# Reading an antibody interface with ClpS, substitution by substitution

The target is the bacterial ATP-dependent Clp protease adapter protein ClpS: MSGNNDRREDGSLLTRKRSKTRRPSRFKVLLHNDDFTSMEFVVAVLQQIFHMEGGRATQVMLQVHNTGIGVAGIYPHSIAETKVTQVLSAARRSEHPLQCSMEPE

The starting antibody Fv, numbered sequentially along each chain: VH: QVQLVQSGAEVKKPGASVKVSCKASGYTFTNHLVHWVRQAPGQGLEWMGRINPKKGTAKYAPRLQDRVTMTRDTSTSTVYMELSSLRSEDTAVYYCARYDLYYLDYWGQGTTVTVSS VL: DVVMTQSPLSLPVTLGQPASISCKSSQSVLEGKRINFLNWFQQRPGQSPRRLIYEGSKRASGVPDRFSGSGSGTDFTLKISRVEAEDVGVYYCMQDFQEPWTFGQGTRLEIK

Modelled complex:
Amino acid sequence: MSGNNDRREDGSLLTRKRSKTRRPSRFKVLLHNDDFTSMEFVVAVLQQIFHMEGGRATQVMLQVHNTGIGVAGIYPHSIAETKVTQVLSAARRSEHPLQCSMEPE
Amino acid sequence: QVQLVQSGAEVKKPGASVKVSCKASGYTFTNHLVHWVRQAPGQGLEWMGRINPKKGTAKYAPRLQDRVTMTRDTSTSTVYMELSSLRSEDTAVYYCARYDLYYLDYWGQGTTVTVSS
Amino acid sequence: DVVMTQSPLSLPVTLGQPASISCKSSQSVLEGKRINFLNWFQQRPGQSPRRLIYEGSKRASGVPDRFSGSGSGTDFTLKISRVEAEDVGVYYCMQDFQEPWTFGQGTRLEIK
Repeated sequence: MSGNNDRREDGSLLTRKRSKTRRPSRFKVLLHNDDFTSMEFVVAVLQQIFHMEGGRATQVMLQVHNTGIGVAGIYPHSIAETKVTQVLSAARRSEHPLQCSMEPE
Repeated sequence: QVQLVQSGAEVKKPGASVKVSCKASGYTFTNHLVHWVRQAPGQGLEWMGRINPKKGTAKYAPRLQDRVTMTRDTSTSTVYMELSSLRSEDTAVYYCARYDLYYLDYWGQGTTVTVSS
Repeated sequence: DVVMTQSPLSLPVTLGQPASISCKSSQSVLEGKRINFLNWFQQRPGQSPRRLIYEGSKRASGVPDRFSGSGSGTDFTLKISRVEAEDVGVYYCMQDFQEPWTFGQGTRLEIK
């Protein structure tokens, strides 16, 4: 059951649920272009790690290739960290220099 | 369709060398590492090493590094594994396998190498 | 080298019954508290090995959901919820945490 908000935590008053609304709860996971990682590998990463369908995976790969970065997904902090770790480990094990990062939405 | 097709069975004498080929098709050859794994009769699996077909560089299991060489020919999309100074304990089925992301997703059919006098 | 130890080495099972195979590694294969570099392979008689499970618990594409993996760090388990005739073969765990990659000894599953 998804709660509606009521309460615990320190320091707020006046009906403000503010510290929750001011913390980023979601993080973008970003793939970064390089001149050496194959387009096929980037598509495989998007399909297998981020569970994209092939058409969307191809479009995000092209965005990474053409613009320098692409958003692979948006997740809570711990899931985003897991995705970043998965990408970096897969790239290292395939000897691709693909970089991956996360940032607040 | 991705395929890895290996060369045929070989019978060798101790002290000789064997060179097994693994021809790839259905994908971009230089985009995937290829690993080699062998299996002696009635035994488990032993990782031998891997090759990066784009770079032509390889890494080998320490037990075998003095006797194994892995190479490739990008014009024919083929990797090779050569094992020298053969001994009877090298009798095995030798497999090539394509690496994709986290795992070995396509395997060759295996090449039986028999070392006997 | 990371030593992988399987038990049992021989596993006779009645059709339709569950099967369970243990794999223990001599050191942790968990990277970054997140990813277990532990795989399970099936080798049917006369065939090349086939990956069933990666990351300790994730099924590879096309693997039936009666196969499941669990565990973390050094202790892992492969389970088959209901054994079918086509499940006969040898099952191997393998670590790809560090090179050289190493396999367990194999567990021969047979229908009794």

Every structure and binding outcome here is a computed prediction, with no measurement behind it.

## VH CDR3 and the ClpS helices

Would ordering VH Tyr99Phe with VH Leu101Asp give me a better binder than I have now? No, the prediction is a far worse one. In the starting design, VH Tyr99 rests on ClpS Arg93 and Ser94, and VH Leu101 nestles among ClpS Phe41, Val45, Gln48, Ile49 and Ala90. The variant cannot be placed reliably on the target. Burying a carboxylate in that largely nonpolar patch is probably costly, though the two substitutions cannot be judged apart.

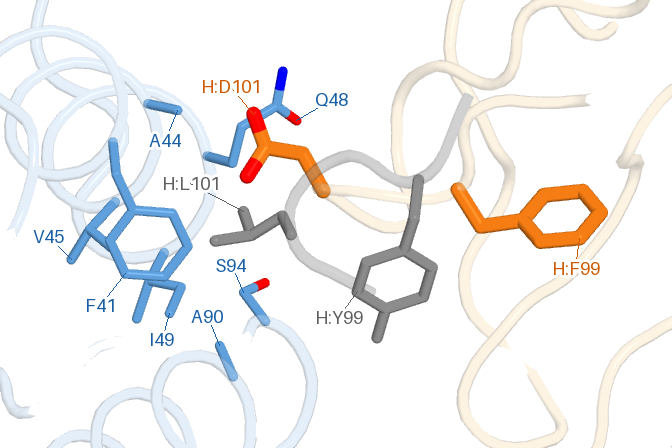
VH Leu101Asp and Tyr99Phe laid onto the earlier pose, with old side chains gray, new ones orange, and ClpS residues including Phe41, Val45 and Ser94 blue. Dashes in these pictures mark polar contacts in a single prediction; the text counts only contacts that most of the models share.

Does VH Tyr99Trp with VH Leu101Val make this a better or a worse binder? A far worse one is predicted, again without a trustworthy bound structure. Valine is nonpolar but shorter than leucine, so it may not reach ClpS Phe41 and Val45, while tryptophan may crowd ClpS Arg93. Either could be responsible.

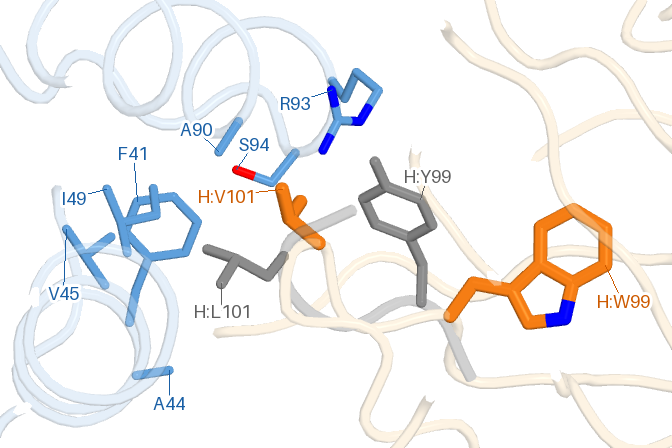
VH Leu101Val and Tyr99Trp beside ClpS Phe41, Val45, Ile49 and Arg93.

Does VH Leu101Tyr with VL Asp96Tyr hurt binding? Yes, predicted binding falls sharply. The round replaces both the leucine in the nonpolar patch and a CDR3 aspartate whose backbone hydrogen-bonds to ClpS Arg93. The new arrangement is too uncertain to read, but a buried hydroxyl or the loss of a negative charge near that arginine could explain it. The starting design remains the running best.

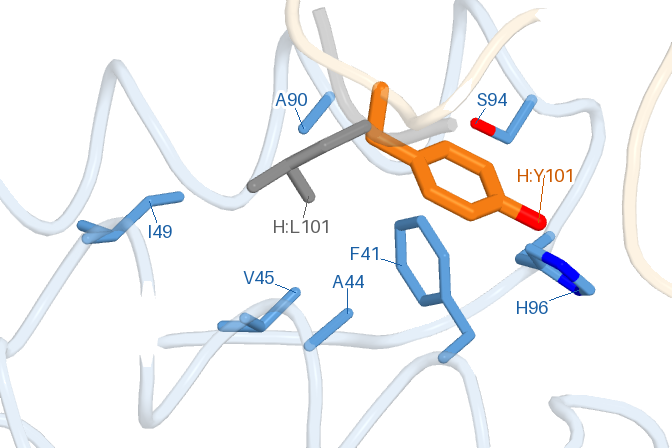
VH Leu101Tyr laid onto the earlier pose, near ClpS Phe41, Val45 and Ala90.

Does the VH Tyr102Phe variant retain less affinity than the running best? No, it is predicted to hold more, and it becomes the running best. The tyrosine lies against ClpS Ile49, Gln86 and Ala90 and hydrogen-bonds to the Gln86 backbone. Phenylalanine gives up that bond and settles against ClpS Gln48 and Ile49. Without a hydroxyl to satisfy, the ring may be free to find a more comfortable seat.

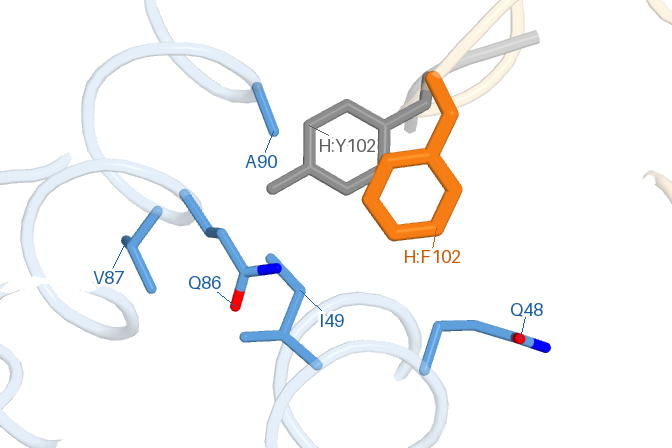
VH Tyr102Phe among ClpS Gln48, Ile49, Gln86 and Ala90.

## VL CDR1 along the Thr85 helix of ClpS

Would VL Gly32Asn with VL Ile35Val give me a better binder? Yes, a better one is predicted, and both are carried forward. Glycine makes no lasting contact, whereas asparagine leans on ClpS Thr85 and hydrogen-bonds to it. Valine keeps the isoleucine's contact with Thr85 but lets go of ClpS Gln86, which gains a hydrogen bond from VL Glu55. A polar partner for the threonine plausibly helps, although neither substitution is tested alone.

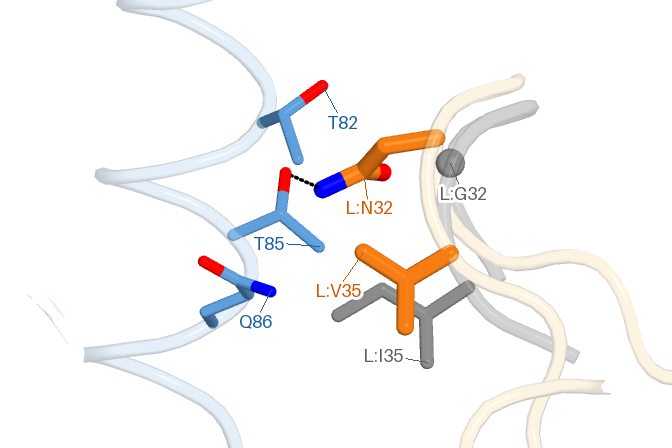
VL Ile35Val and Gly32Asn facing ClpS Thr82, Thr85 and Gln86.

Does VL Phe37Leu turn this into a better or a worse binder? A better one, by prediction, and the leucine stays. Phenylalanine presses on ClpS Ser89 and Arg93, while leucine only grazes that stretch. Elsewhere, VL Val35 reaches ClpS Gln86 and VH Arg50 closes against ClpS Glu95. Less local contact does not itself explain a gain, but removing the ring may let the surrounding loops sit better.

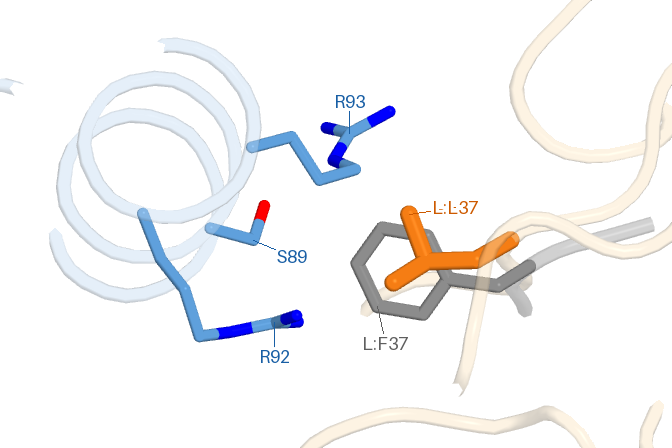
VL Phe37Leu near ClpS Ser89, Arg92 and Arg93.

Does VL Glu31Trp hurt binding? Yes, modelled binding weakens, so the glutamate is kept. It forms a salt bridge with ClpS Arg92. Tryptophan spreads over ClpS Thr85, Leu88, Ser89 and Arg92, but that bridge disappears, as does the hydrogen bond from VL Asn32 to Thr85. The broader footprint, even with a new salt bridge from VL Glu55 to ClpS Arg93, apparently fails to repay those losses.

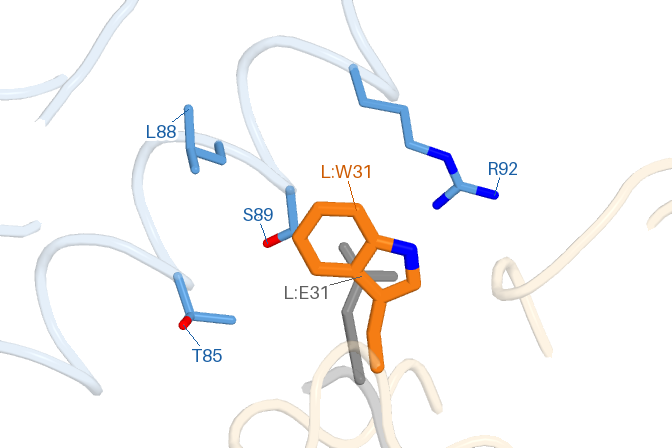
VL Glu31Trp against ClpS Thr85, Leu88, Ser89 and Arg92.

## The VH loops between ClpS Glu40 and Glu95

Does the VH Phe102Pro variant retain less affinity than the running best? Yes, it is computed to retain less, and it is set aside. Phenylalanine covers ClpS Gln48 and Ile49, and its backbone now hydrogen-bonds to ClpS Arg93. Proline merely brushes Gln48 and Arg93. It has little reach, lacks a backbone NH and restricts the loop's shape, any of which could matter here.

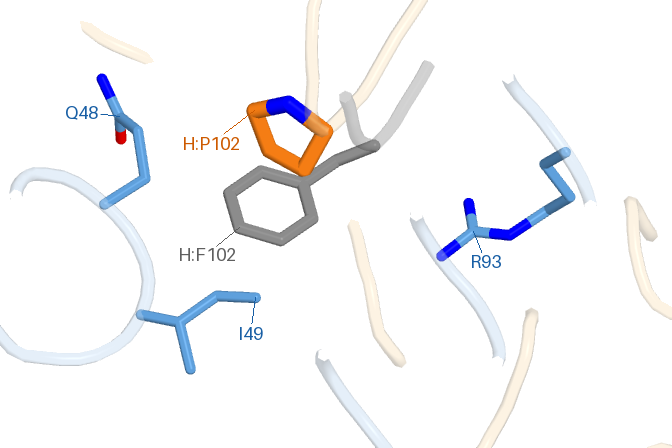
VH Phe102Pro beside ClpS Gln48, Ile49 and Arg93.

Would ordering VH Tyr99His with VH Leu101Phe improve on what I have? No, the predicted binder is about equivalent, and the running best stands. Histidine stays against ClpS Arg93 without the tyrosine's hydrogen bond. Phenylalanine keeps ClpS Phe41 and Ala44 but trades Val45, Gln48 and Ala90 for Glu40, Ser94 and His96. The patch seems able to accept a nonpolar ring, at least in this pairing.

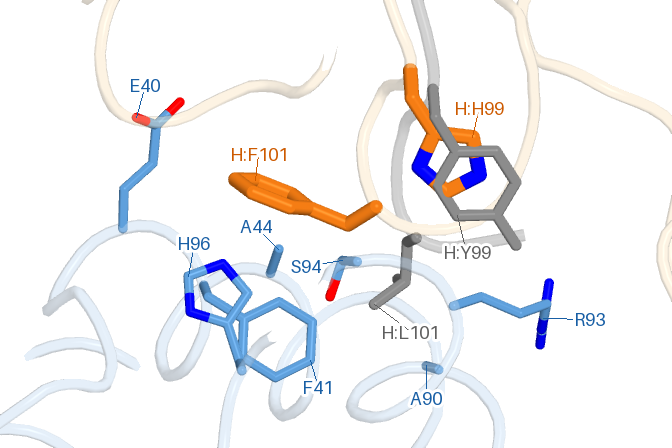
VH Leu101Phe and Tyr99His near ClpS Phe41, Ala44, Arg93 and His96.

Is the binder better or worse with VH Asn31Asp and VH Leu33Tyr? Far worse, the prediction says, and neither is kept. In CDR1, an asparagine that hydrogen-bonds to ClpS Glu40 becomes a negative charge beside that acid. Tyrosine adds hydrogen bonds to ClpS Glu95 and the Ser94 backbone where leucine simply rested, but VH Asn52 loses its own bond to Glu95. Repulsion and crowding may both contribute.

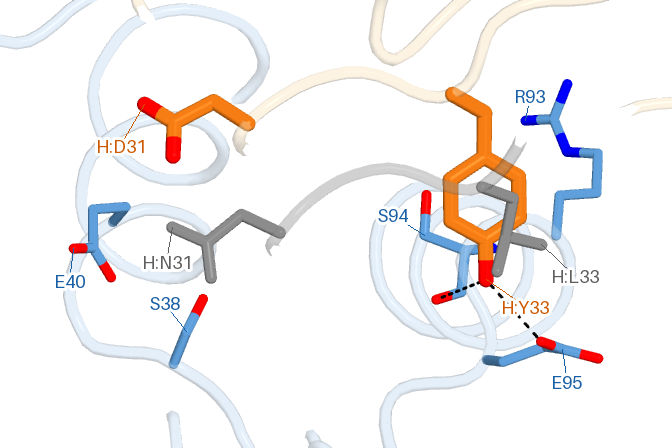
VH Leu33Tyr and Asn31Asp facing ClpS Glu40, Ser94 and Glu95.

Does VH Arg50His hurt binding? No, predicted binding is essentially unchanged, and the running best keeps its arginine. This CDR2 residue exchanges a salt bridge with ClpS Glu95 for a hydrogen bond, while VH Tyr99 gains contact with ClpS Ser94. That suggests a polar partner is enough for Glu95, even without a full positive charge.

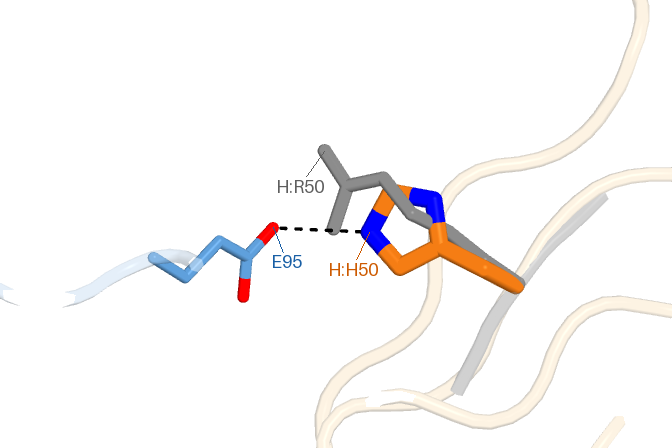
VH Arg50His next to ClpS Glu95.

## Around ClpS Arg93 and Glu81

Does the variant with VH Tyr99Leu and VL Arg34Tyr retain less affinity than the running best? No, it is expected to hold more, and it takes over as the running best. Leucine stays against ClpS Arg93 without a hydrogen bond, while VH Leu101 gains a backbone bond to that arginine and contact with ClpS Ile49. The new tyrosine lies over ClpS Ser78, Glu81 and Thr82, giving up the salt bridge to Glu81 and the hydrogen bond to Ser78. Better fit may outweigh the lost polar bonds, but the credit belongs to the pair.

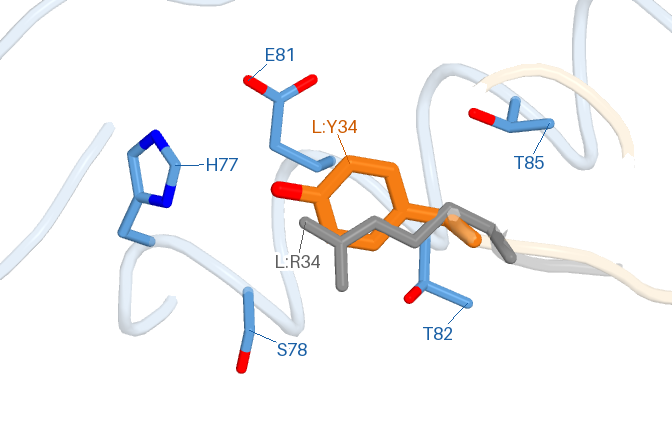
VL Arg34Tyr over ClpS Ser78, Glu81 and Thr82.

Would VL Tyr34Thr with VL Leu37Glu give me a better binder? No, a comparable one is predicted, so neither is adopted. Threonine leaves ClpS Ser78 and Glu81, hydrogen-bonding to Thr82 and touching Thr85. Where leucine rests on ClpS Ser89, glutamate hydrogen-bonds to it and forms a salt bridge with ClpS Arg93. These bonds may only offset the lost ring and the cost of taking polar groups out of water.

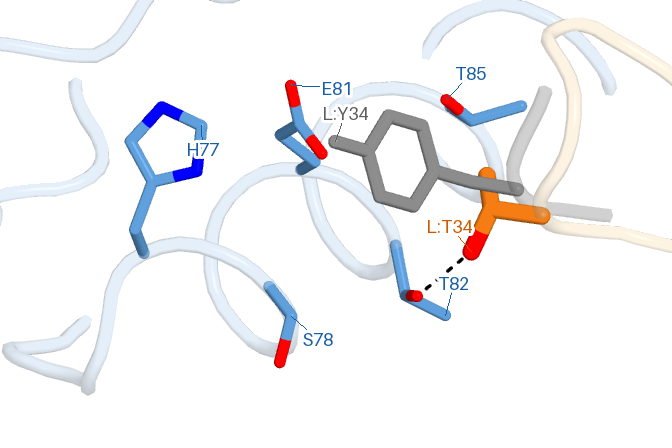
VL Tyr34Thr near ClpS Ser78, Glu81, Thr82 and Thr85.

Do VH Asp100Leu and VL Phe97Glu make a better or a worse binder? A worse one is predicted, and both are dropped. These CDR3 positions are peripheral: aspartate and leucine alike only skim ClpS Gln48, and glutamate loses the phenylalanine's faint touch on ClpS Arg92. Their own contacts explain little. An indirect effect on loop shape is possible, since neighbouring VH Leu101 loses ClpS Ile49 and its backbone bond to Arg93.

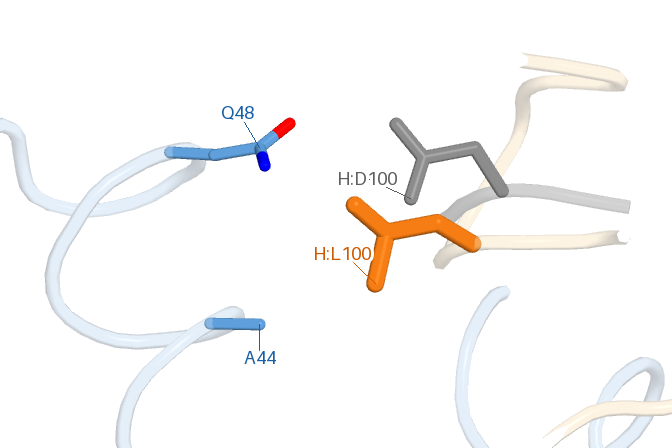
VH Asp100Leu beside ClpS Ala44 and Gln48.

Does VH Leu99Gln with VL Tyr34Lys hurt binding? Yes, computed binding suffers greatly, and the running best is unchanged. Glutamine replaces leucine's packing on ClpS Arg93 with a hydrogen bond to its backbone, and VL Trp101 also comes away from that arginine. Lysine adds hydrogen bonding to ClpS Ser78 and a salt bridge to Glu81. Because arginine made similar contacts there earlier, lost packing around Arg93 is a plausible cause, though it is not isolated.

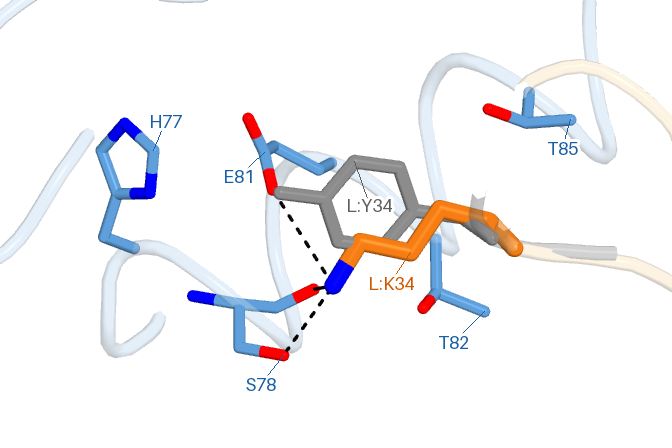
VL Tyr34Lys facing ClpS Ser78, Glu81, Thr82 and Thr85.

Does the variant with VH Asn31Ser and VL Asp96Gly retain less affinity than the running best? Yes, far less by prediction, and it goes no further. The asparagine is by now only loosely near ClpS Glu40, and serine makes a backbone hydrogen bond to ClpS His96. Glycine removes the aspartate's salt bridge to ClpS Arg93, and VL Trp101 again loses its contact there. The glycine looks the likelier culprit, though the substitutions come together.

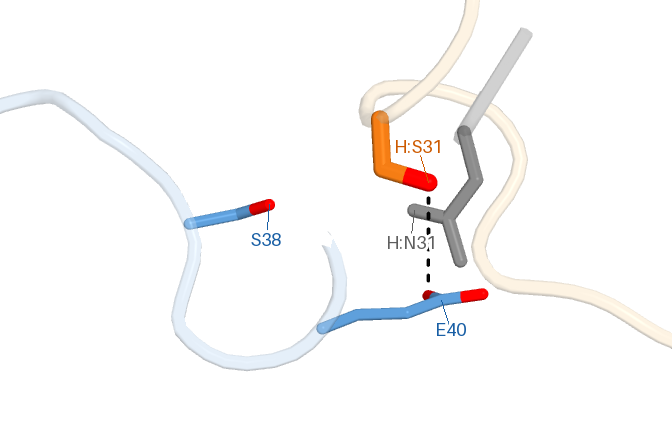
VH Asn31Ser near ClpS Ser38 and Glu40.

## Beside ClpS Ile49 and Gln86

Would ordering VH Phe102Ile with VL Lys58Leu give me a better binder? No, predicted binding is about the same, and the running best stays. Isoleucine keeps ClpS Ile49 and swaps Gln48 for Ala90, while lysine and leucine in VL CDR2 both hardly reach ClpS Gln86. This suggests that VH position 102 needs nonpolar bulk more than an aromatic ring as such.

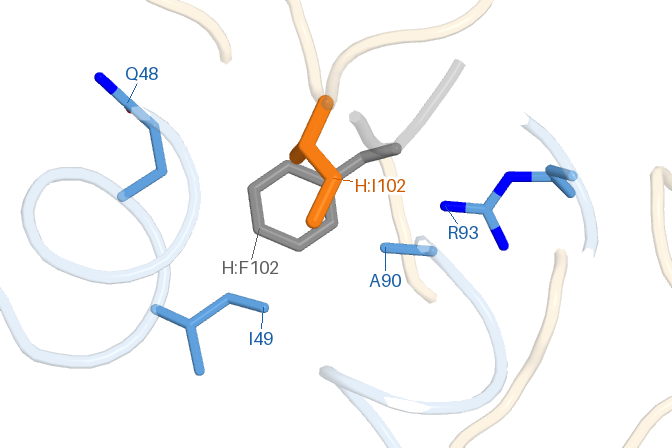
VH Phe102Ile among ClpS Gln48, Ile49, Ala90 and Arg93.

## What ClpS wants from a binder

The best design of the series carries VH Tyr99Leu and Tyr102Phe with VL Gly32Asn, Arg34Tyr, Ile35Val and Phe37Leu. It is predicted to bind far better than the starting design, and its interface is modelled with confidence.

Its sequence is: VH: QVQLVQSGAEVKKPGASVKVSCKASGYTFTNHLVHWVRQAPGQGLEWMGRINPKKGTAKYAPRLQDRVTMTRDTSTSTVYMELSSLRSEDTAVYYCARLDLFYLDYWGQGTTVTVSS VL: DVVMTQSPLSLPVTLGQPASISCKSSQSVLENKYVNLLNWFQQRPGQSPRRLIYEGSKRASGVPDRFSGSGSGTDFTLKISRVEAEDVGVYYCMQDFQEPWTFGQGTRLEIK

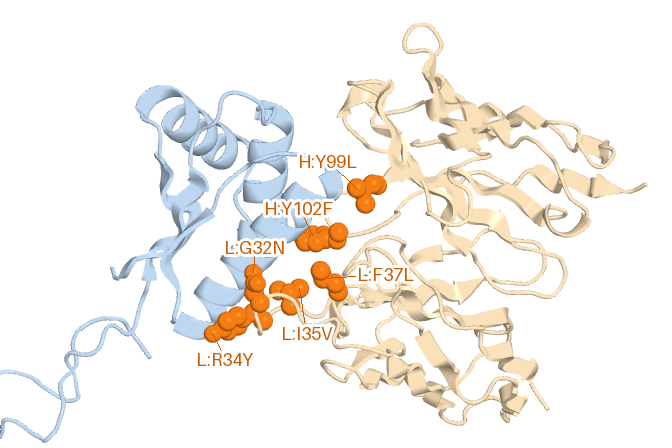
The whole final complex, with ClpS pale blue, the binder pale orange and side chains that differ from the start as orange spheres.

The predictions favor a nonpolar VH CDR3 against the ClpS patch around Phe41, Val45 and Ile49. That means leucine at VH 101 and phenylalanine at VH 102, with phenylalanine and isoleucine respectively tolerated in paired substitutions. They also favor enclosing ClpS Arg93 with VH Leu99 and VL Trp101 while VL Asp96 meets its charge.

Around this core, the predictions favor an acid at VL 31 for ClpS Arg92, a polar partner at VH 50 for ClpS Glu95, and leucine over phenylalanine at VL 37. VL Asn32, Tyr34 and Val35 cover the ClpS helix from Ser78 to Thr85, although each enters as part of a pair.

They disfavor proline at VH 102 and tryptophan at VL 31. Less certainly, the paired rounds warn against a charged, polar or short side chain at VH 101, an acid facing ClpS Glu40, and anything that loosens the enclosure of Arg93. Extra hydrogen bonds or salt bridges do not reliably improve predicted binding when they come at the expense of packing.